Mutating an antibody Fv against ribosomal protein uS8

The starting design is an antibody Fv that sits across a lysine-rich surface of small ribosomal subunit protein uS8, with both its heavy chain (HC) and light chain (LC) making contact. All structures and outcomes here come from computation, and none has been tested by experiment.

Target: MITDPIANVVCQINNAIRVKQKEATFYSSKVIKSILQIFEDEGYIEGFVHKTSETGISVATVFFKYKDGVSAIRGIKRVSKPGYRVYCKAKNLPIVMNGMGTAIISTNQNVMGEKESRKLNLGGEVLLHIW

Starting design: VH: EVQLVQSGPELKKPGASVKVSCKASGYDFTDSNMNWVRQAPGQGLEWMGWINPDTGETTYADDFKGRFVFSLDTSVSTAYLQISSLKAEDTAVYYCERFGDSDNWGQGTLVTVSS VL: DIQVTQSPSSLSASVGDRVTITCITSTDTIDGLNWYQQKPGKVPKLLISGADKLEPGVPSRFSGSGSGTDFTLTISSLQPEDVATYYCLQLFGGLTTFGQGTKVEIK

Folding the sequences together gives this model.
């Protein structure tokens, strides 16, 4: 039973990079696909593939980026949780690692990084930090 | 609760300028970007760009770079669209639009440019 | 260059018919597509945000679906008050692009 699918993805990514796996496969969703696209656009992963089966189940495979044995993902942390949601206005969005990282924001337009969220003046739920 | 009230219709000659106002109420003016949208008679909607009332940053769609200028007066929660060197093809309804907690449109301002 | 192709450009249907409008984008915009309704002489009204989220007060006969570059607005049972022009709106990287519009009429 998965009560927080985003937390599950965060956990699986942390476990995979700790043991330096080349890729990881996990259940996905529309929101998780959006998050992975931002990770690719920001340079945290080499890429990903997202497939939906005939039964409607979505699965994603992420291809990790390493340089000299070190993951491009230094850390990843779940912020908003089903039992305790975290919301911010665009002007109050957190700056992750003095701007070296990224906060992922679920806005009423789409899921985006905090830089784009701030530019568009769209606040929302802070899903996770990555750095 | 959120309202965007635009200035009234304008009749202008080619070469003149016009300034359309959009007064906002019911929310913190600096919490949402103000968009501008054009609709020529019988035509579809064209997004023109936005202005961020917190930072002053603007973005214009390619077709609206040049003669179209967005500005603000935050003391009266008002956004402005200024169009210079008016052409007949600028004849259109101009909407302001705010997409924040809700999607809100002004009533539109008809600008007619004719000799 | 972001392009949004909306089809059909117009359609005519009977009351009670199922109506489908399609929007195809040139760039994958996973959650950045909205649907608007503009009735004759009225301002546009947001119906669907994020491809599939029905806005408050919008009748349940309206639904949205799709992902990637292929999106659909469906009216399950067309009503006389649904006569309008419908627009999709793509959001990408701070830029916004409307589809060309679909005019819906009753036979």
């Amino acid at each position: 039973m998965i009560t927080d699918p985003i937390a599950n993805v965060v956990c699986q990514i942390n476990n995979a990079i700790r043991v330096k796996q080349k890729e990881a496969t996990f259940y996905s969703s529309k929101v998780i696909k959006s998050i992975l696209q931002i990770f690719e656009d920001e340079g945290y992963i080499e890429g990903f593939v997202h497939k939906t089966s005939e039964t409607g189940i979505s699965v994603a495979t992420v291809f990790f980026k390493y340089k000299d044995g070190v993951s491009a993902i230094r850390g990843i942390k779940r912020v908003s949780k089903p039992g305790y949601r975290v919301y911010c206005k665009a002007k109050n969005l957190p700056i992750v690692m003095n701007g070296m990282g990224t906060a992922i924001i679920s806005t009423n337009q789409n899921v985006m990084g905090e830089k784009e969220s701030r530019k568009l003046n769209l606040g929302g739920e802070v899903l996770l930090h990555i750095w | 609760e959120v309202q965007l009230v635009q200035s009234g219709p304008e009749l202008k000659k080619p070469g003149a300028s016009v300034k359309v106002s959009c007064k906002a109420s019911g929310y913190d003016f600096t919490d949402s970007n103000m968009n501008w949208v054009r609709q020529a008679p019988g035509q579809g909607l064209e997004w023109m760009g936005w202005i961020n009332p917190d930072t002053g940053e603007t973005t214009y769609a390619d077709d609206f770079k040049g003669r179209f200028v967005f500005s603000l007066d935050t003391s009266v929660s008002t956004a402005y669209l200024q169009i210079s060197s008016l052409k007949a093809e600028d004849t259109a309804v101009y909407y302001c639009e705010r997409f924040g907690d809700s999607d809100n449109w002004g009533q539109g301002t008809l600008v007619t440019v004719s000799s | 260059d972001i392009q949004v192709t909306q089809s059909p450009s117009s359609l005519s249907a009977s009351v009670g018919d199922r109506v489908t409008i399609t929007c195809i984008t040139s760039t994958d915009t996973i959650d950045g597509l909205n649907w608007y309704q503009q009735k004759p002489g009225k301002v546009p009204k947001l119906l669907i945000s994020g491809a599939d989220k029905l806005e408050p007060g919008v009748p349940s006969r309206f639904s949205g679906s799709g992902s990637g570059t292929d999106f659909t607005l469906t009216i399950s049972s067309l009503q006389p008050e649904d006569v309008a022009t419908y627009y999709c709106l793509q959001l990408f990287g701070g830029l916004t692009t409307f589809g060309q519009g679909t005019k819906v009429e009753i036979k």

Numbering is sequential along each chain, with no antibody scheme applied. Binder residues are marked HC or LC, and unmarked residues belong to the target.

In CDR-H1, HC D31 forms salt bridges with K89 and K91, while HC T30 hydrogen-bonds to K91 and, through its backbone, to N121. HC N33, HC W50 and HC N52 gather around K119, L120 and N121, where a helix gives way to a loop. From CDR-H3, HC F99 and HC G100 meet the loop carrying N108 and Q109. LC L91 also rests on Q109, and the backbone of LC G93 bonds to E116. Along another helix, LC I30 lies against K33, S34 and Q37, while LC D31 and LC D52 pair with K30.

The first variant combines LC F92H and LC G93K, and the calculation favors it. Position LC 92 has no lasting contact with either side chain. LC G93 had a backbone hydrogen bond to E116, whereas the lysine only grazes that residue. A positive charge near a glutamate is reasonable, but these contacts do not explain the gain. Both mutations are kept, and this becomes the current lead, against which the next variant is compared.

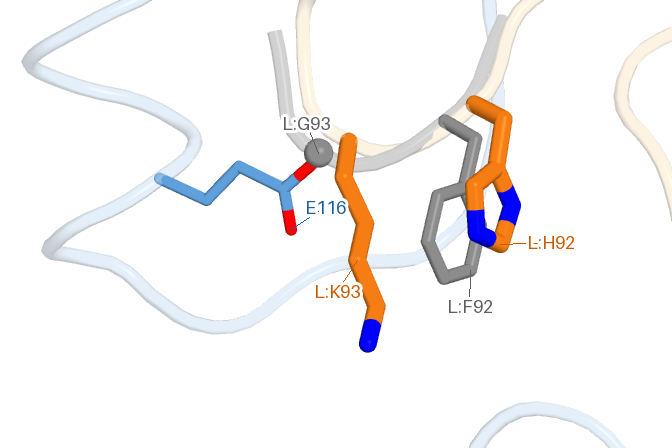
LC G93K and LC F92H near E116, with old side chains in gray, new ones in orange and target residues in blue. These views use one predicted model apiece and draw its polar contacts as dashes; the text goes by what most predictions agree on, which may be fewer bonds.

With HC T30V and HC S32T, the design is far less likely to bind, by the model, and no reliable pose emerges. HC T30 bonded to K91 and N121, while HC S32 only brushed N121. Valine has the shape of threonine but lacks the hydroxyl that can accept a hydrogen bond from lysine. That loss may matter, although the extra methyl at HC 32 could also disturb the loop. Neither mutation is kept.

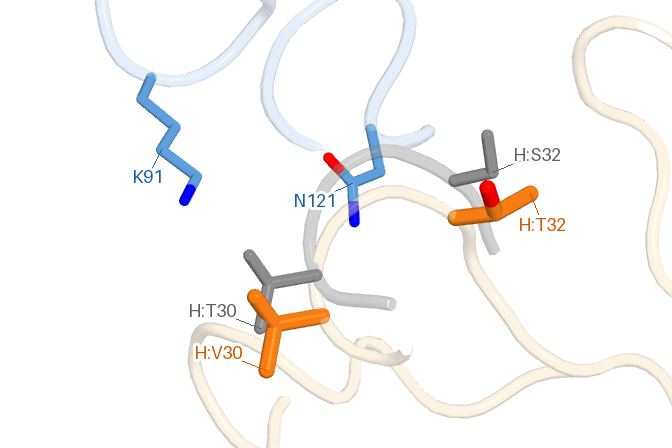
HC T30V and HC S32T with the target's K91 and N121.

The pairing of HC N33F with HC W50Y is strongly disfavored by the calculation. HC N33 hydrogen-bonded to N121 and to the backbone of K119 and L120, and HC W50 lay against those last two residues. The variant cannot be placed with confidence. Phenylalanine is bulky and cannot make the amide's bonds, so it is a plausible culprit, but the tyrosine may contribute. The current lead stands.

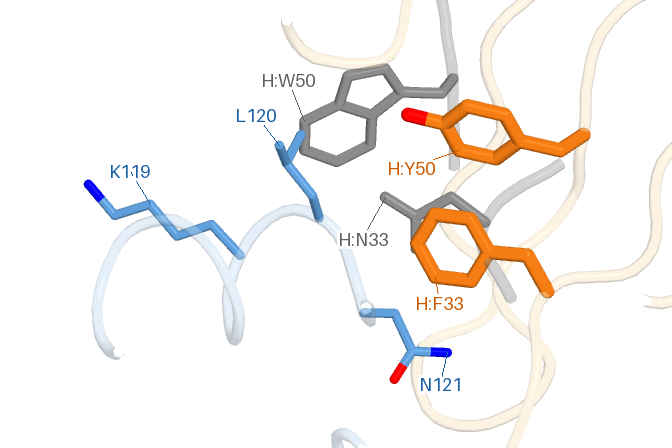
HC N33F and HC W50Y with K119, L120 and N121.

Next come HC D31S and LC D52T, which the calculation disfavors. The serine gives up the salt bridges to K89 and K91 and merely skims N121. The threonine loses the bridge to K30, and LC I30 also slips off Q37. Small hydroxyl groups offer no negative charge to these lysines, which probably accounts for the decline, though the cost cannot be divided between the sites. Both aspartates stay.

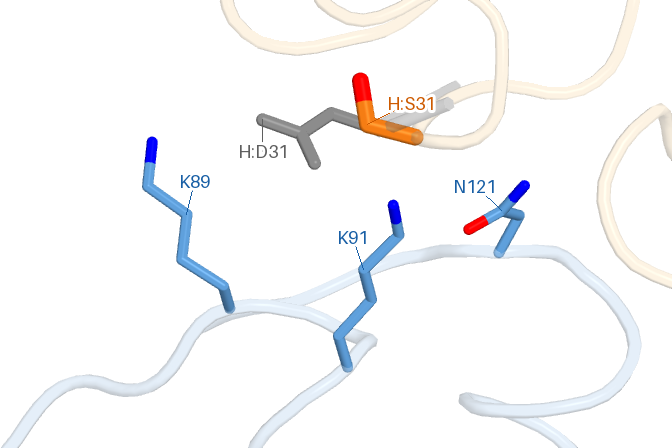
HC D31S with K89, K91 and N121.

Introducing HC D103S and LC I30E makes the design more likely to bind, by the model. Position HC 103 makes no steady contact before or after. LC I30 rested on S34 and Q37, and the glutamate retains only Q37. The gains appear elsewhere: HC D54 settles against K91, the HC D101 backbone bonds to N108, and LC N34 bonds to Q109. Glutamate may suit this polar helix face better than isoleucine and let the Fv seat differently. This variant becomes the current lead.

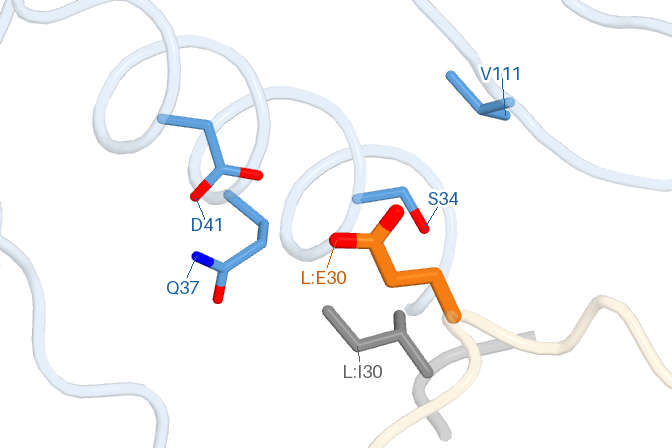
LC I30E with S34, Q37, D41 and V111.

HC G100S together with the reversion LC E30I is disfavored by the calculation. The glycine's backbone bond to N108 disappears, leaving serine in faint contact with N108, Q109 and L122. Isoleucine regains S34, while a salt bridge that LC K93 makes with D41 in the current lead is lost. Restoring a contact evidently does not guarantee a better prediction, and the pair is dropped.

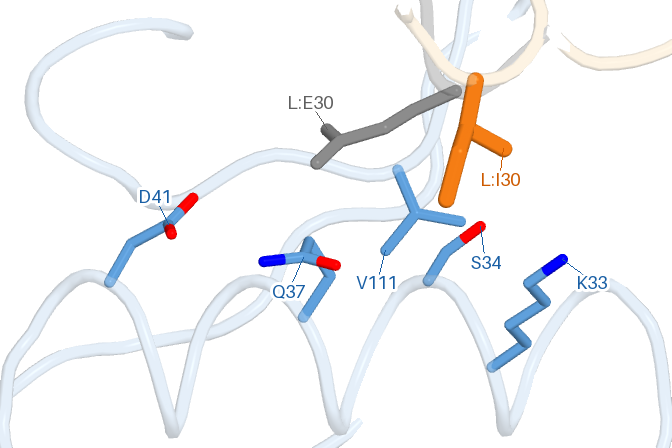
LC E30I with K33, S34, Q37, D41 and V111.

In CDR-L3, LC L91V and LC G94V yield a variant that the calculation favors. LC L91 touched Q109 and L120, and the shorter valine keeps Q109 alone. LC V94 trades the glycine's backbone bond to E116 for packing against K119, whose long hydrocarbon stem is a suitable partner for a small nonpolar group. HC E57 gains a salt bridge to K119 and HC F99 gains contact with N108, although HC D101 loses its bond there. Better enclosure of K119 may be the benefit. Both valines pass into the current lead.

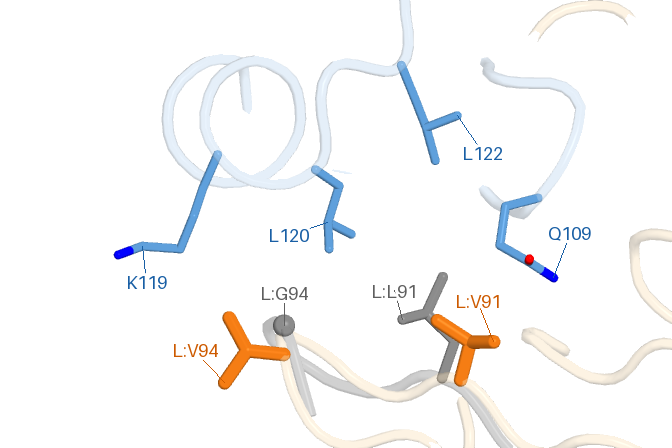
LC L91V and LC G94V with Q109, K119, L120 and L122.

HC G100S and LC E30I are now tried on this new background, and the result is again less likely to bind, by the model. This time serine preserves the backbone bond to N108, so losing that bond cannot explain both results. Isoleucine lies against K33 and S34, replacing the glutamate's contact with Q37 and backbone bond to N110. HC D28 also loses a salt bridge to K91. The repeat is consistent with a preference for LC E30, but a cost from the serine remains possible. The current lead is unchanged.

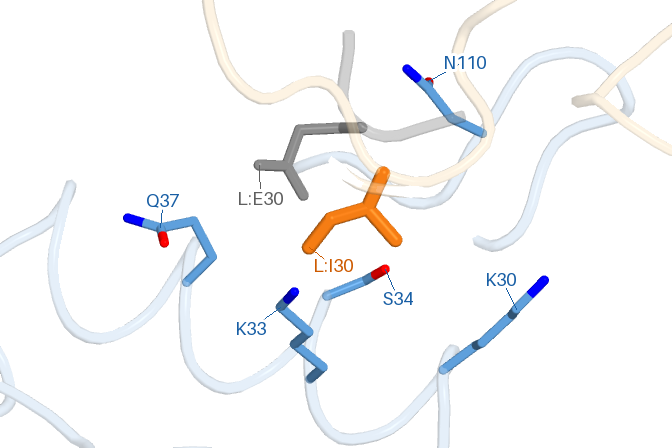
LC E30I with K30, K33, S34, Q37 and N110.

The calculation disfavors LC G32T combined with LC D52N. Threonine presses against N110, where glycine was only lightly touching Q109 and N110, and asparagine fails to keep the salt bridge to K30. HC F99, LC E30 and LC V91 lose contacts with N108, N110 and Q109, respectively. The added bulk may push that loop away, while removing the charge at LC 52 again accompanies a decline. Neither is retained.

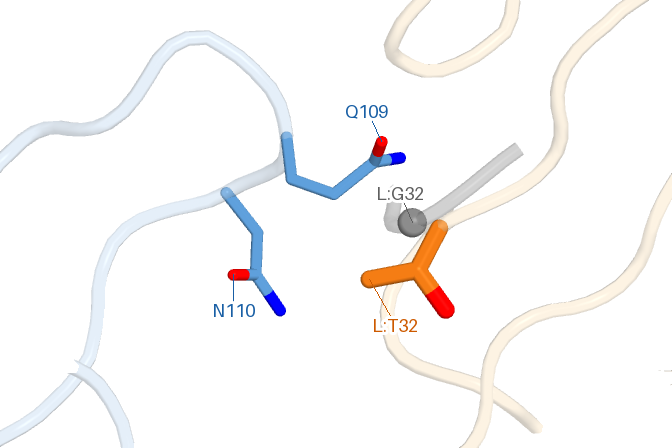
LC G32T with Q109 and N110.

A variant carrying HC T30P and HC E57I is much less likely to bind, by the model. Proline maintains the backbone bond to N121 but, like valine earlier, has no hydroxyl for K91. Isoleucine removes the salt bridge to K119. HC D28 switches from K91 to K89, HC W50 leaves L120, and HC N52 loses a bond to the R118 backbone. Taking polar partners from both K91 and K119 seems to unsettle the heavy chain broadly, and the variant is set aside.

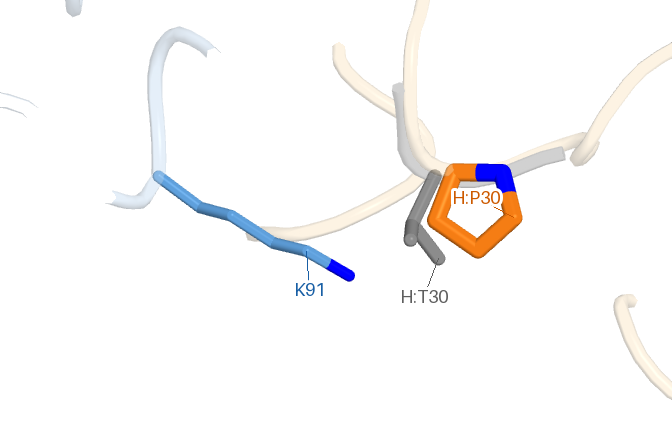
HC T30P with the target's K91.

HC D31E with LC L33P is disfavored by the calculation. Glutamate still pairs with K89 but misses K91, suggesting that length matters as well as charge at HC 31. Proline loses the leucine's slight contact with Q109 and may strain CDR-L1, where LC D31 gains packing on N110 but LC E30 loses its backbone bond there. These mutations are not carried forward.

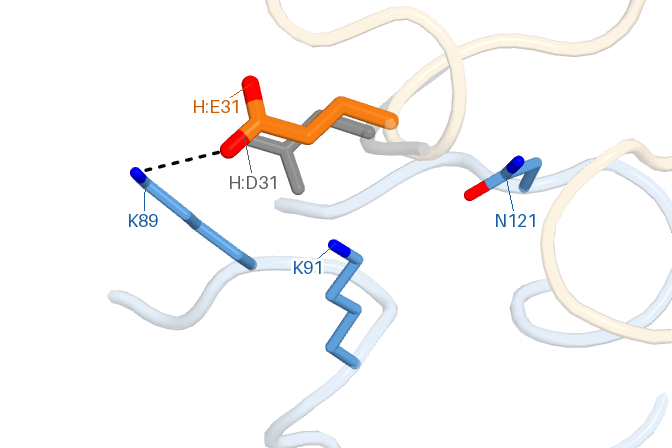
HC D31E with K89, K91 and N121.

HC D28E and LC D31F leave the design about as likely to bind, by the model. The salt bridges from HC 28 to K91 and from LC 31 to K30 both disappear. Phenylalanine instead lies against K30, V31 and V111, and LC E30 picks up a bridge to K33 while losing N110. HC D31 and HC F99 also lose some packing. The new contacts may offset the losses, but with no clear gain the current lead remains.

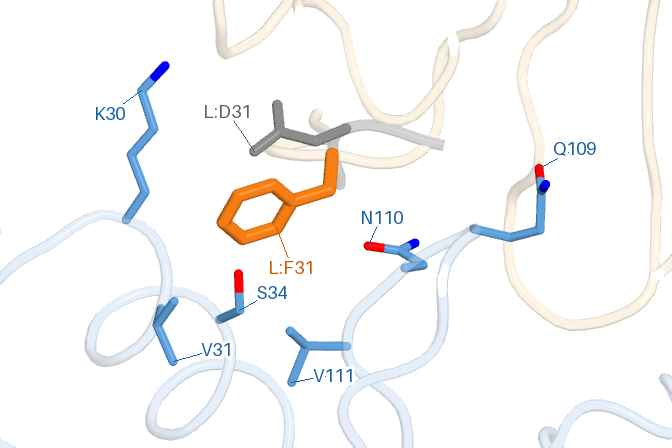
LC D31F with K30, V31, S34, Q109, N110 and V111.

When LC D31F is paired with HC P53S, the calculation strongly disfavors the result. The ring again gives up the K30 salt bridge, but now rests on N110. Position HC 53 only brushes N121 with either residue, yet its neighbor HC N52 loses both its hydrogen bond and its packing there, and HC F99 leaves N108. Since the phenylalanine was tolerated in the previous variant, a reasonable inference is that proline holds CDR-H2 in shape for HC N52. This pair is discarded.

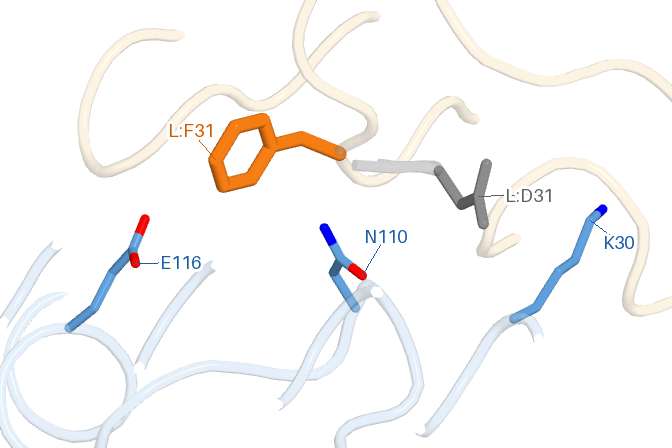
LC D31F with K30, N110 and E116.

HC W50F plus LC L33D is neither favored nor disfavored to any clear degree. The smaller ring keeps L120 but lets go of K119, as do HC N52 and HC E57, and HC D28 loses K91. Aspartate at LC 33 grazes Q109 much as leucine did. New backbone bonds, from LC T29 to N110 and from LC G66 to K30, may compensate. The current lead is kept.

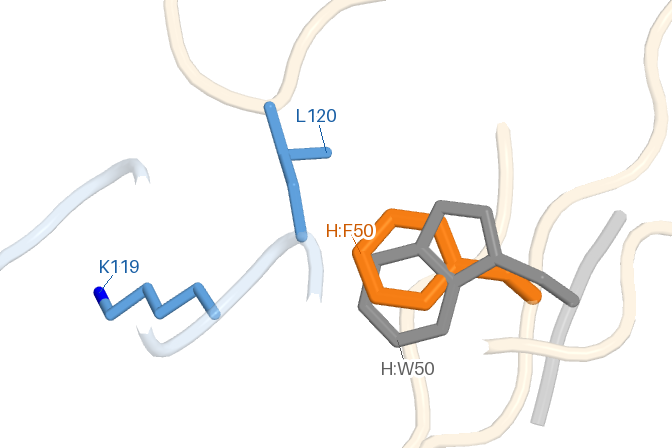
HC W50F with K119 and L120.

With HC N52E and LC K93E, the design becomes far less likely to bind, by the model, and has no dependable pose. HC N52 bonded to N121 and to the backbone of R118 and K119. Glutamate is longer and cannot donate hydrogen bonds as an amide does. LC K93 lay against E116 and bonded to it through the backbone, so the reversal would bring like charges together. Either change could be responsible, and neither is adopted.

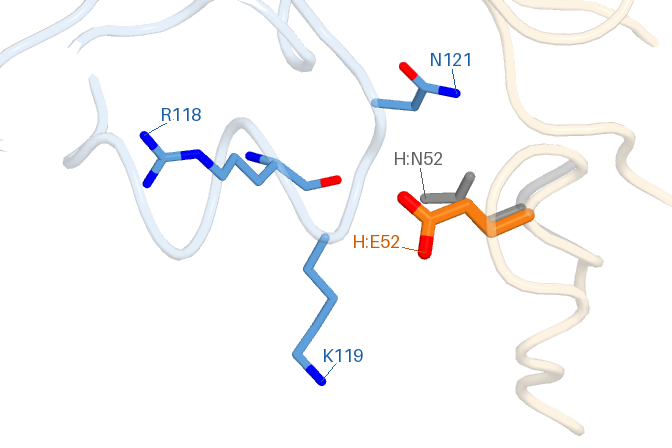
HC N52E, laid onto the earlier design's pose, with R118, K119 and N121.

The combination of HC D28Q and HC N33V is strongly disfavored by the calculation, which finds no convincing pose. Glutamine cannot form the salt bridge to K91, and valine cannot reproduce the asparagine's side-chain bonds to K119, L120 and N121. Other variants lost the HC D28 bridge with little net effect, so HC N33 is the likelier cause. Both nonpolar replacements tried there, one large and one small, accompany the loss of a pose. The current lead stays.

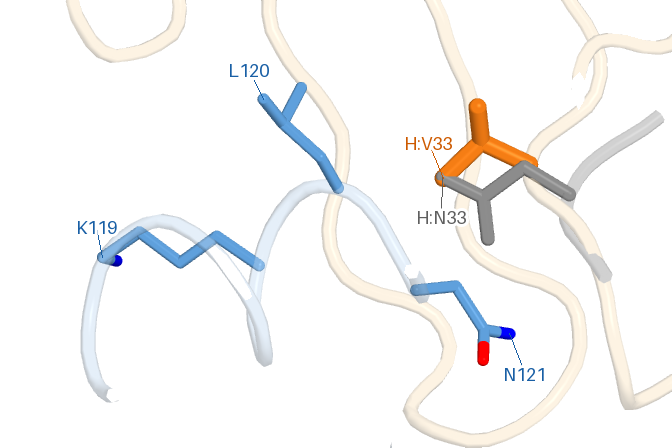
HC N33V with K119, L120 and N121.

The best design overall carries HC D103S, LC I30E, LC L91V, LC F92H, LC G93K and LC G94V. By the model it is far more likely to bind than the start, though confidence in its predicted interface is only moderate.

Final design: VH: EVQLVQSGPELKKPGASVKVSCKASGYDFTDSNMNWVRQAPGQGLEWMGWINPDTGETTYADDFKGRFVFSLDTSVSTAYLQISSLKAEDTAVYYCERFGDSSNWGQGTLVTVSS VL: DIQVTQSPSSLSASVGDRVTITCITSTDTEDGLNWYQQKPGKVPKLLISGADKLEPGVPSRFSGSGSGTDFTLTISSLQPEDVATYYCLQVHKVLTTFGQGTKVEIK

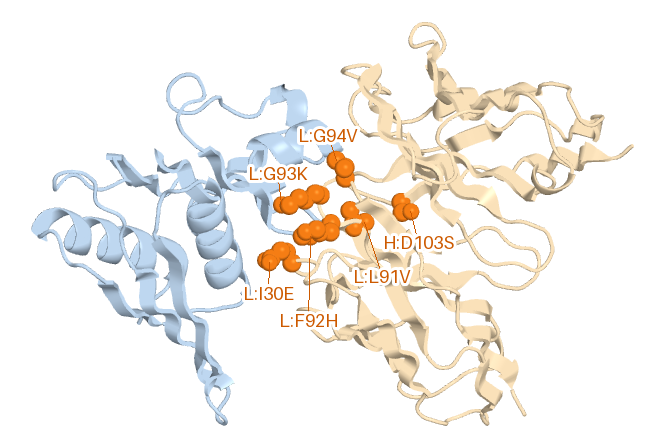
The whole final complex, with the target in pale blue, the binder in pale orange and side chains that differ from the start as orange spheres.

Because mutations came in pairs, the preferences of single positions are inferences. The predictions favor a binder that holds the R118 to N121 stretch with short amides at HC N33 and HC N52, supported by proline at HC 53 and an aromatic ring at HC 50. They favor a hydroxyl at HC T30 for K91, and carboxylates facing the lysines: HC D31 for K89 and K91, LC D52 for K30 and, less firmly, HC E57 for K119. The charges at HC 28 and LC 31 appear more negotiable.

Around N108 to N110, the predictions favor packing from HC F99 and LC V91, with glycines left at HC 100 and LC 32. They also favor glutamate at LC 30 beside Q37, lysine at LC 93 beside E116, and valine at LC 94 against K119. The changes to avoid, by the model, are nonpolar residues at HC 30 or HC 33, neutralizing HC D31 or LC D52, lengthening HC D31, and placing glutamate at HC 52 or LC 93.